# Mutating a minibinder against a putative pre-16S rRNA nuclease

The binder covered a largely helical surface of a putative pre-16S rRNA nuclease from Peptoniphilus. This surface mixed hydrophobic and polar side chains, with acidic residues toward one end and a short loop and strand along its edge.

Target sequence: MNRFLGLDVGDKYIGVSISDTTCTIASNLVTIRRTSNDKAYEEIEGILNDYNIGTVVVGVPINMDGSDTVMSKRIRKFARKLTPKFGVEVIFQDERFTSIEAERTLIQSNVRRENRKKYIDQLAASIILQTYIDRMNNDND

Starting binder, 92 residues: SRVERLLRRAERLAGDEASVFSFEPRRDGRGPFYRVTARFPDRTEIYRLSRSKALRVLRRLITLLGFLESAGITDVNAPAIPQMVAFLAQAQ

Structure prediction before any mutation:
Amino acid sequence: MNRFLGLDVGDKYIGVSISDTTCTIASNLVTIRRTSNDKAYEEIEGILNDYNIGTVVVGVPINMDGSDTVMSKRIRKFARKLTPKFGVEVIFQDERFTSIEAERTLIQSNVRRENRKKYIDQLAASIILQTYIDRMNNDND
Amino acid sequence: SRVERLLRRAERLAGDEASVFSFEPRRDGRGPFYRVTARFPDRTEIYRLSRSKALRVLRRLITLLGFLESAGITDVNAPAIPQMVAFLAQAQ
């Protein structure tokens, strides 16, 4: 059963999530430190091979009107190289509201304010992937 | 059923707090639906959800609860889980 991979591509870190084998539930997998692009691509390649991943869902922080930001353009540039490098399909997922959901979860879960940023970043990759899974399953429900 | 399998996963992740929500199949003149209940310390909120929406709520709830477990956040305050259910039930 193929799994999907989720990526939250930031300047210093890439948050990585993975689906279960039935593509129903997303969970956190790992955080990659971006010491260089080549090293980041090597770490992603290892994950793609270890889990036999054919599809990578990448969050894009677009403007509220749907236009690209500077950051979303950088993310697309990074992520579009995954297909020629590794033979995977790349899907871009709108993440405009991902941080809001993560923050509400952490506030409601009694997480100290000073730790919330770290956990929001870790949760974001799972929310990105789960949002895509929900849309895909909604079309089939 | 898929709803029952997902509900059991959510209940396992919620642990002792599993009693603060329920997903019950119901039927009326408009057909089948799920009565989804979120139990707060001071009130109970009830939502009528389609099967597809109930599945979406459960999948997202499992992702959120699973993250809390993996991050070592085991002391969840009393309204957090029913707030997640209510938020997800109201979301698109």

The binder's helix 3 lay across the site, with helix 4 alongside. Every structure and every effect on binding described here came from computation, not experiment. Each design was made from the best design so far and compared with it, and all mutations were in the binder.

## R56L/I62Y

R56L/I62Y was predicted to be severely damaging, and no reliable complex emerged. Binder R56 had touched target D134 and hydrogen-bonded to N138, while binder I62 rested against target I25. Leucine cannot make that bond and tyrosine may have been too bulky, but the effects could not be separated.

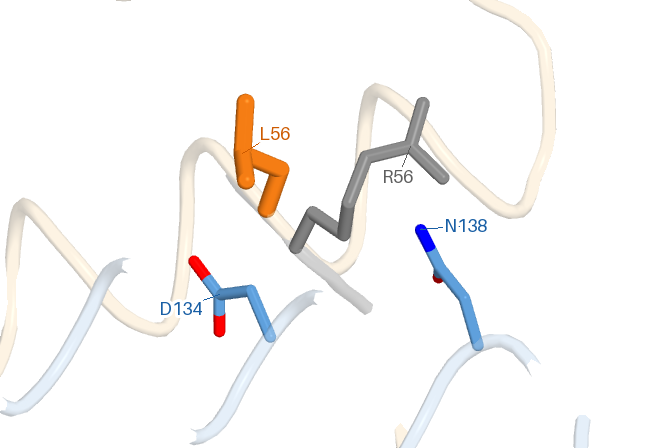
R56L near target D134 and N138, with the old side chain gray, the new one orange and target residues blue. Throughout, dashed lines are the polar contacts of just the one model drawn; the text goes by what most predictions agree on, which may be fewer bonds.

## A80H/L88M

With A80H/L88M, computed binding fell steeply and the binder's placement became uncertain. Both helix 4 residues had only grazed the target, A80 at Q108 and S109, and L88 at E101. Histidine may have lacked room, though such light contacts explained little.

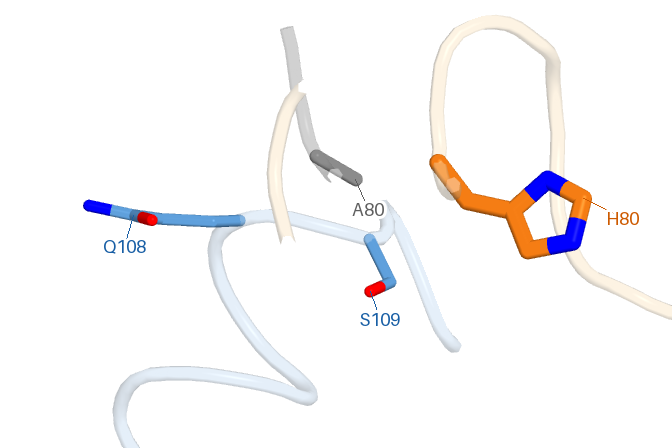
A80H beside target Q108 and S109.

## R2F/Q83N

R2F/Q83N was predicted to be tolerated, with no clear gain, and was not kept. In helix 1, F2 gave up a salt bridge to target D141 and merely brushed T24. The shorter binder N83 still touched target Q108 but lost the hydrogen bond. Binder R9 also lost its salt bridge to target D20, suggesting that these peripheral polar links were dispensable.

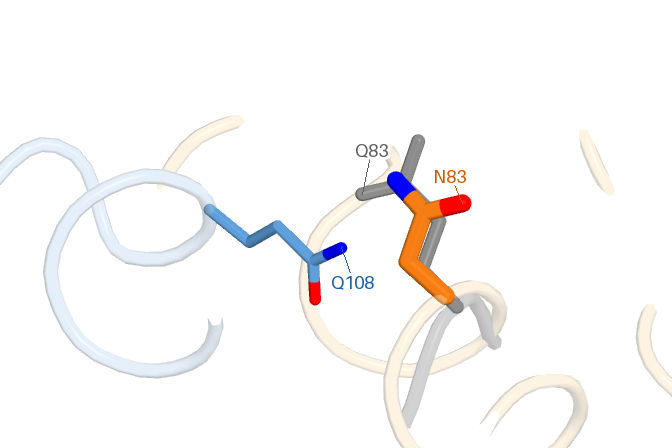
Q83N beside target Q108.

## L6M/R60Q

L6M/R60Q was far inferior by the score and gave no dependable pose. Binder L6 had hardly reached target T24, whereas binder R60 formed salt bridges with target E101 and D134 and a hydrogen bond with T131. Losing that charge was a plausible cause, though untested alone.

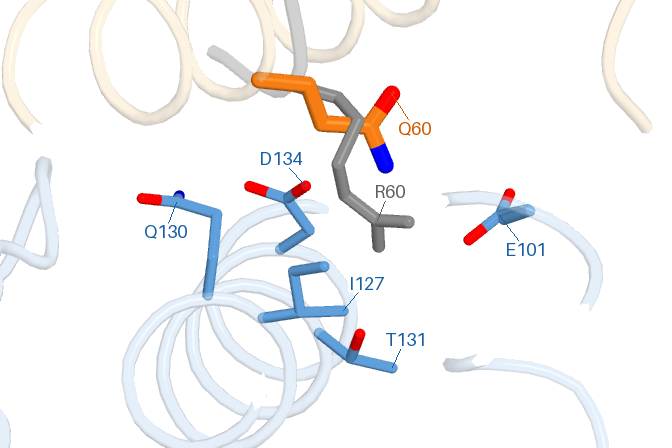
R60Q among target E101, I127, Q130, T131 and D134.

## R59Y/R60I

R59Y/R60I was expected to be a much weaker binder, and could not be docked with confidence. Binder R59 had lain against target T24 and I25 and paired with D134 and D141. Replacing both arginines removed helix 3's salt bridges to the acidic patch, which probably contributed.

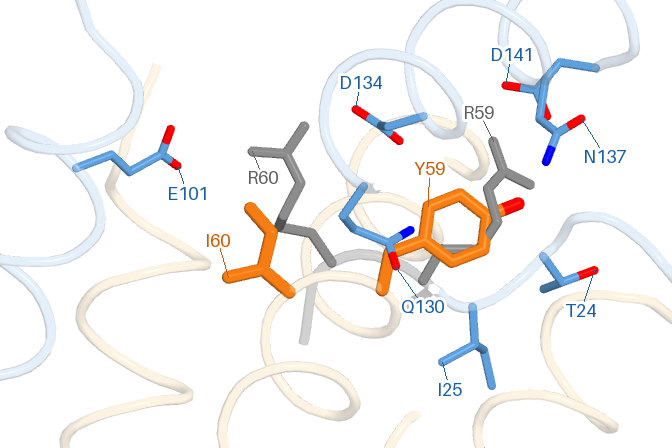
R59Y/R60I with target T24, I25, E101, Q130, D134 and D141.

## F67L/L68E/F87Y

Computed binding dropped sharply for F67L/L68E/F87Y, with no credible complex. Binder F67 had nestled among target N28, Y119, Q122 and L123, while L68 met target S109 and F87 met target E101 and R104. A smaller side chain at 67 and a charge beside it may have spoiled this largely nonpolar fit.

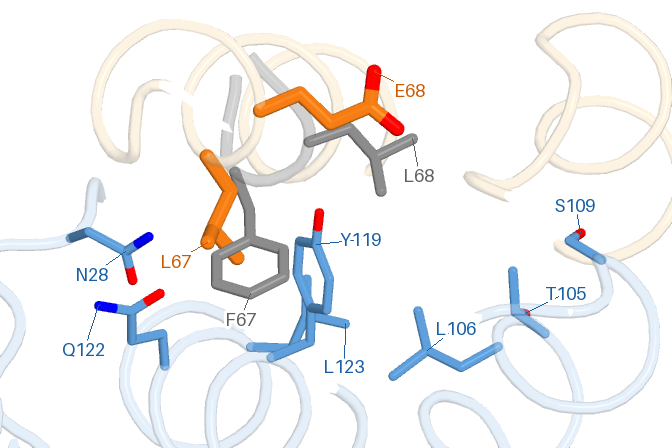
F67L/L68E with target N28, S109, Y119, Q122 and L123.

## I73L/M84S

I73L/M84S was predicted to be damaging. In the loop after helix 3, leucine kept isoleucine's contact with target Y119 but lost V111. Serine gave up methionine's faint contacts with target T105, Q108 and S109, and binder L68 also slipped off S109. Thinner hydrophobic coverage likely outweighed a new salt bridge from binder R59 to target D139.

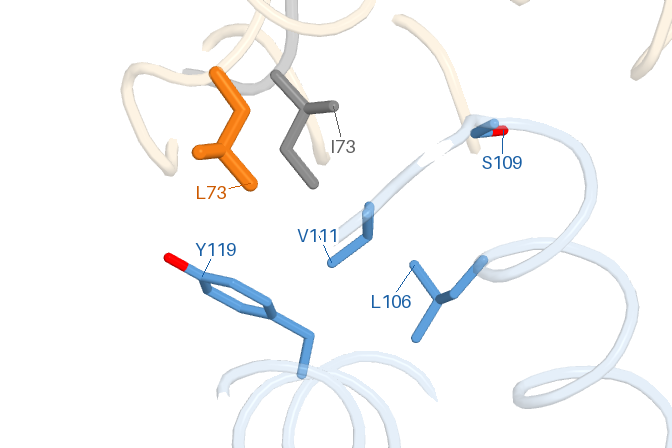
I73L near target L106, S109, V111 and Y119.

## R60E/L68F/L88Y

R60E/L68F/L88Y was expected to bind far more weakly, and its pose was unresolved. Glutamate put a negative charge where binder R60 had bridged target E101 and D134, making repulsion likely. The aromatic rings, replacing leucines near target S109 and E101, may also have fitted poorly.

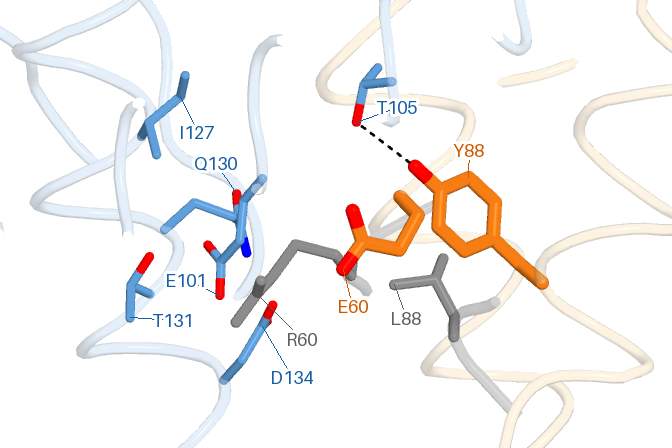
R60E/L88Y with target E101, T105, Q130, T131 and D134.

## R26A/P32R/L88R

R26A/P32R/L88R was predicted to be advantageous and became the best design so far. Where leucine had only skimmed target E101, binder R88 formed a salt bridge with it. A backbone hydrogen bond also appeared between binder N77 and target Q108. Positions 26 and 32, in the binder's strands, had no lasting target contact before or after. The new charge pair was the most visible explanation, although L88R was never tested alone.

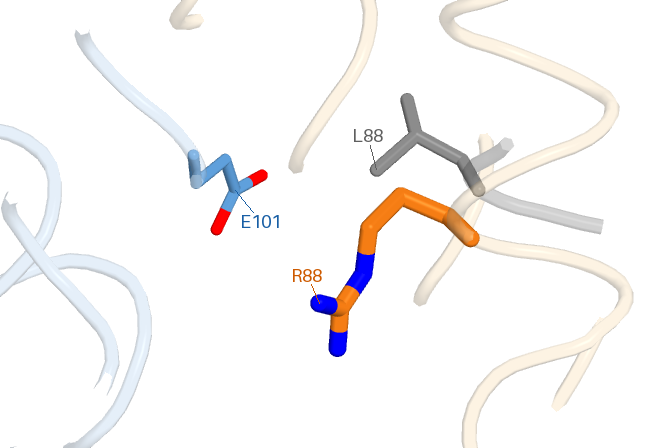
L88R beside target E101.

## F67M/L68I

Computed binding went down a long way with F67M/L68I, and the binder shifted. Methionine left the phenylalanine's site around target Y119 and L123 for S126, I127 and Q130, while binder I68 still touched target S109. Binder R56 lost target D134 and N138, and binder R59 lost target T24. The ring may have helped hold helix 3 in register.

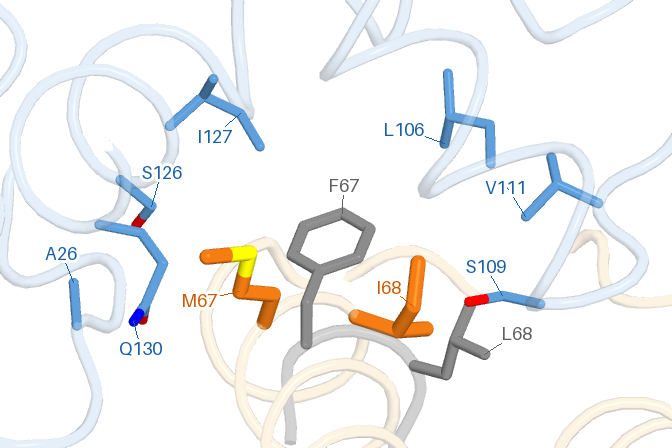
F67M/L68I with target A26, S109, S126, I127 and Q130.

## R56H/V76D

R56H/V76D scored as far inferior, with no trustworthy binding mode. Binder R56 had reached target D134 and N138, and V76, in a binder loop, had leaned on target S109. Aspartate could have been costly to bury there, or histidine awkward beside D134.

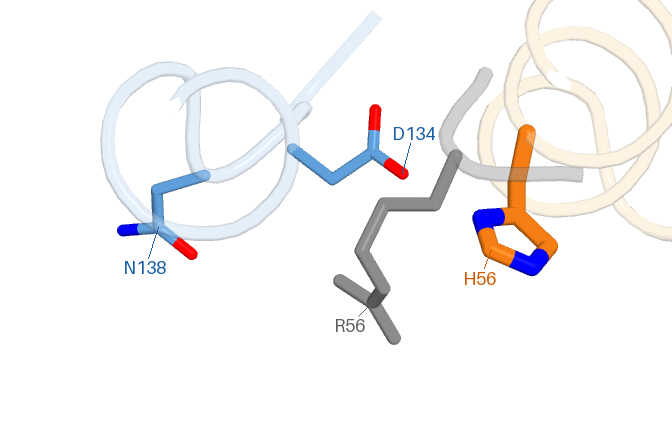
R56H near target D134 and N138.

## R56S/R60G

R56S/R60G was predicted to be tolerated, leaving the best design so far in place. Binder S56 touched and hydrogen-bonded to target D134, while G60 lost the arginine's salt bridges and scarcely reached target Q130. Binder L64 and R88 gained contact with target E101, and binder N77 gained a hydrogen bond to target Q108. These may have compensated. Neither arginine was therefore essential in this background, which, unlike the earlier position 60 designs, included R88.

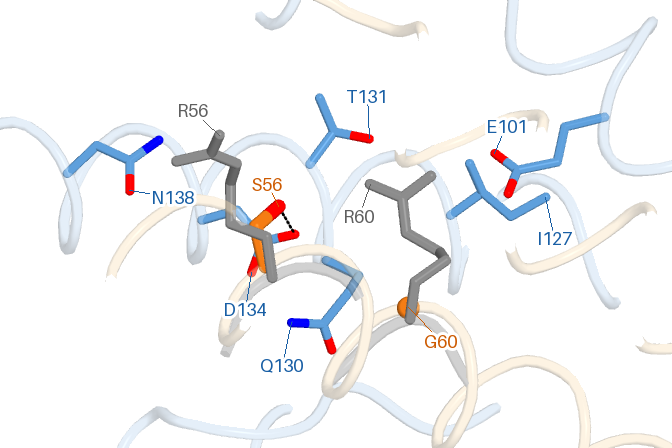
R56S/R60G with target E101, Q130, T131, D134 and N138.

## L55E/A80S

L55E/A80S was expected to be a weaker binder. Glutamate lost leucine's slight contact with target D141, perhaps through charge repulsion. Binder S80 touched target Q108 as alanine had, but the backbone hydrogen bond from binder N77 to that residue disappeared.

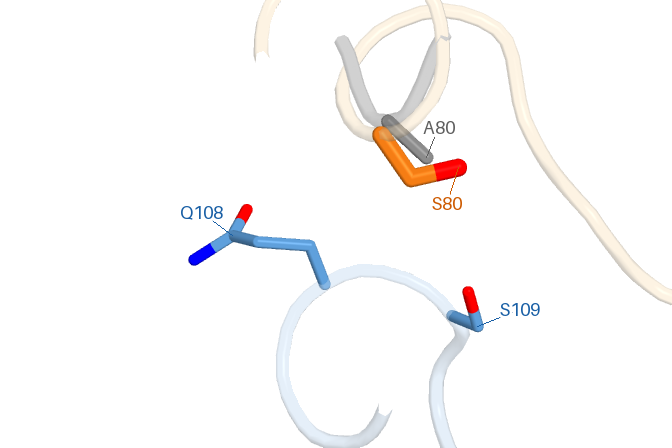
A80S beside target Q108 and S109.

## R59Q/Q83L

R59Q/Q83L was predicted to be highly damaging, leaving no convincing complex. Glutamine could not reproduce binder R59's salt bridges to target D134 and D141, nor leucine Q83's hydrogen bond to target Q108. Since Q83N had shed that bond harmlessly, suspicion fell more on R59Q.

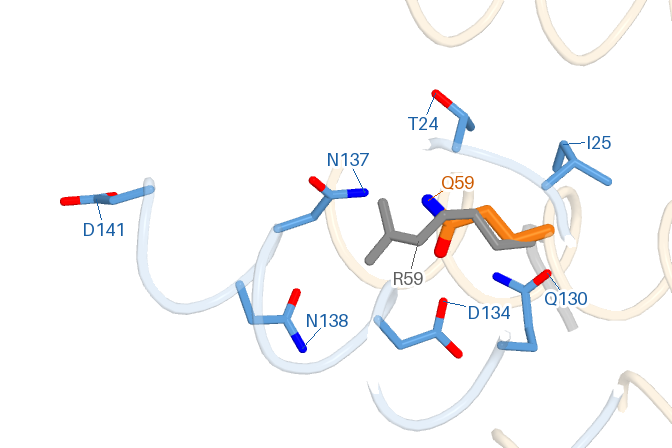
R59Q among target T24, I25, D134 and D141.

## D75L/A80E

For D75L/A80E, computed binding declined greatly. Binder position 75 lost its backbone hydrogen bond to target N110. Binder E80 still touched target Q108, but the backbone bond from binder N77 was lost. As with histidine and serine, something larger and more polar than alanine may have suited position 80 poorly.

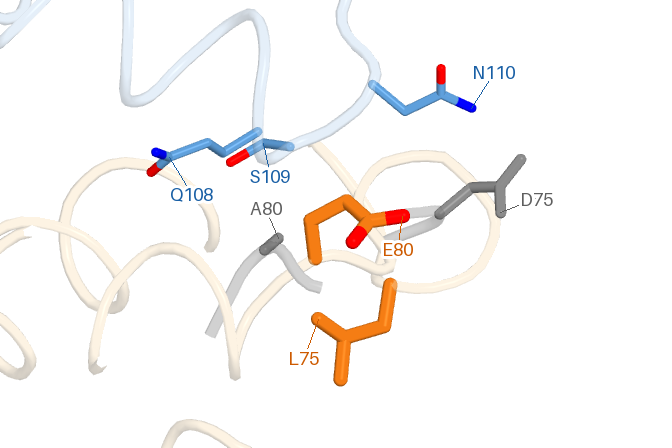
D75L/A80E near target Q108, S109 and N110.

## T74P/P82V

T74P/P82V was superior by the score and was carried forward. Neither position made sustained contact with the target before or after. Elsewhere, binder L68 gained target T105 and binder M84 gained target R104, while binder F87 lost target E101 and R104. The N77 backbone bond vanished too, so its loss alone could hardly explain earlier setbacks. Proline restricts the backbone, and removing one while adding another may have reseated the loop and helix 4.

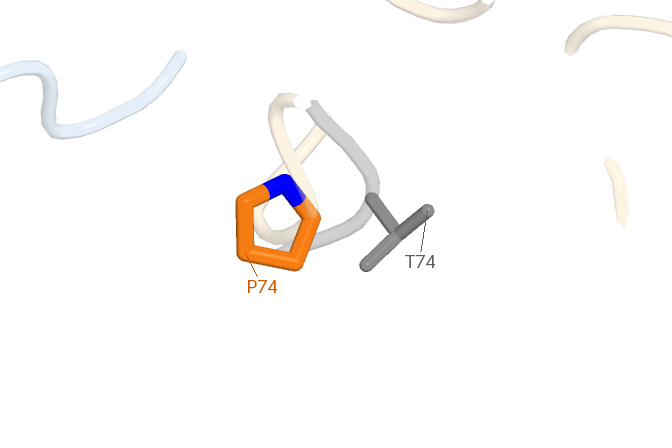
T74P, with no target residue close enough to be drawn.

## R9Y/R56Y/L68H

R9Y/R56Y/L68H was expected to be a far weaker binder, and its position on the target was undetermined. Binder R9 had only skirted target I25, R56 had touched target D134, and L68 had covered target T105 and S109. A bulky tyrosine at 56 or a polar histidine at 68 could each have disturbed the fit.

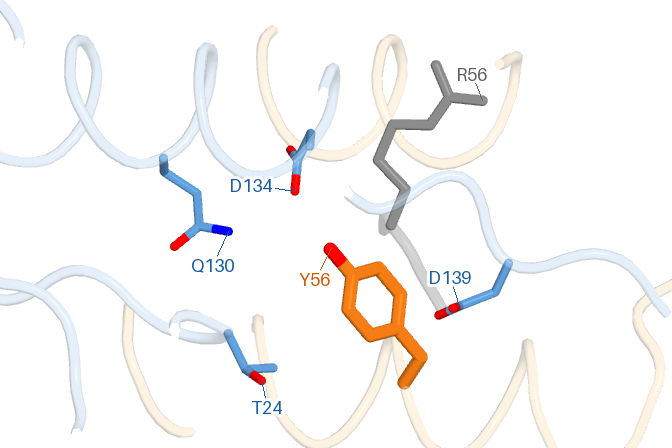
R56Y laid onto the earlier design's pose, with target T24, Q130, D134 and D139.

## F67W/D75S

Computed binding went down with F67W/D75S. Tryptophan kept all of phenylalanine's target partners and added L106, but binder A71 lost target Y119. Binder S75 lost aspartate's light contacts with target S109 and N110, which binder V76 now touched. The larger ring may have displaced its neighbor, though D75S could also have been responsible.

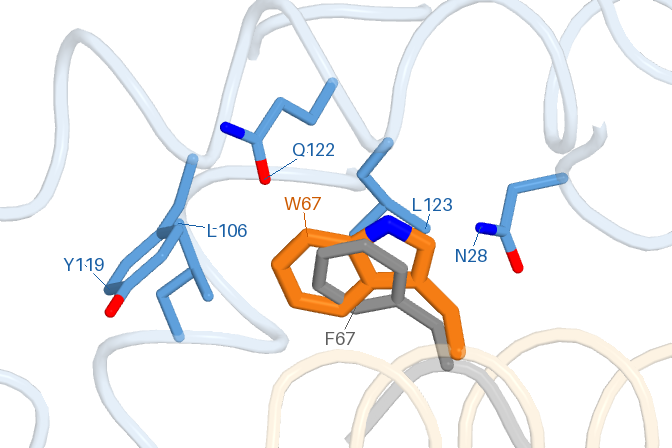
F67W among target N28, L106, Y119, Q122 and L123.

## What the predictions favor

The best design overall carried R26A/P32R/T74P/P82V/L88R. It was predicted to bind far more strongly than the start, with a confidently modelled interface.

Final sequence: SRVERLLRRAERLAGDEASVFSFEPARDGRGRFYRVTARFPDRTEIYRLSRSKALRVLRRLITLLGFLESAGIPDVNAPAIVQMVAFRAQAQ

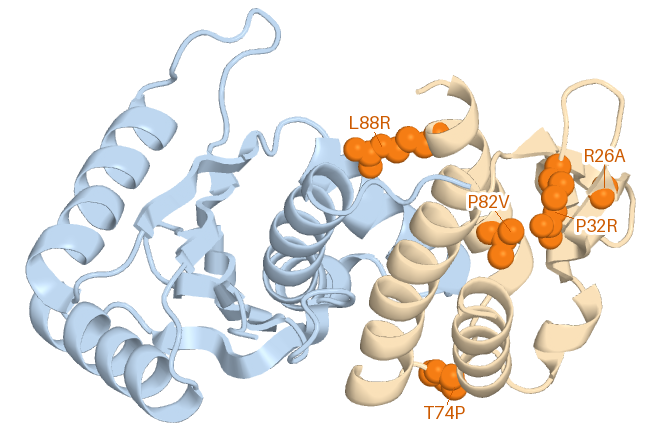
The final complex, with the target pale blue, the binder pale orange and side chains that differ from the start as orange spheres.

The predictions favor a hydrophobic center, with binder F67 against target Y119 and L123, flanked by L64, L68, A71 and I73. Binder I62 covered target I25, and T63 hydrogen-bonded to target Q130 and the A26 backbone. Positions 63, 64 and 71 were never varied, so their support is structural only.

At the acidic end, the predictions favor binder R59 against target D134 and R88 against target E101. Binder R60 bridged both, although glycine there was tolerated alongside S56 with R88 present. Alanine at 80 suited target Q108, and P74 with V82 appeared to help indirectly.

Because mutations always came in groups, the warnings are inferences. The predictions argue against replacing binder F67, L68 or R59, putting leucine or rings at 56, enlarging A80, and adding acidic side chains facing the target's acidic patch or its Q108–S109 edge.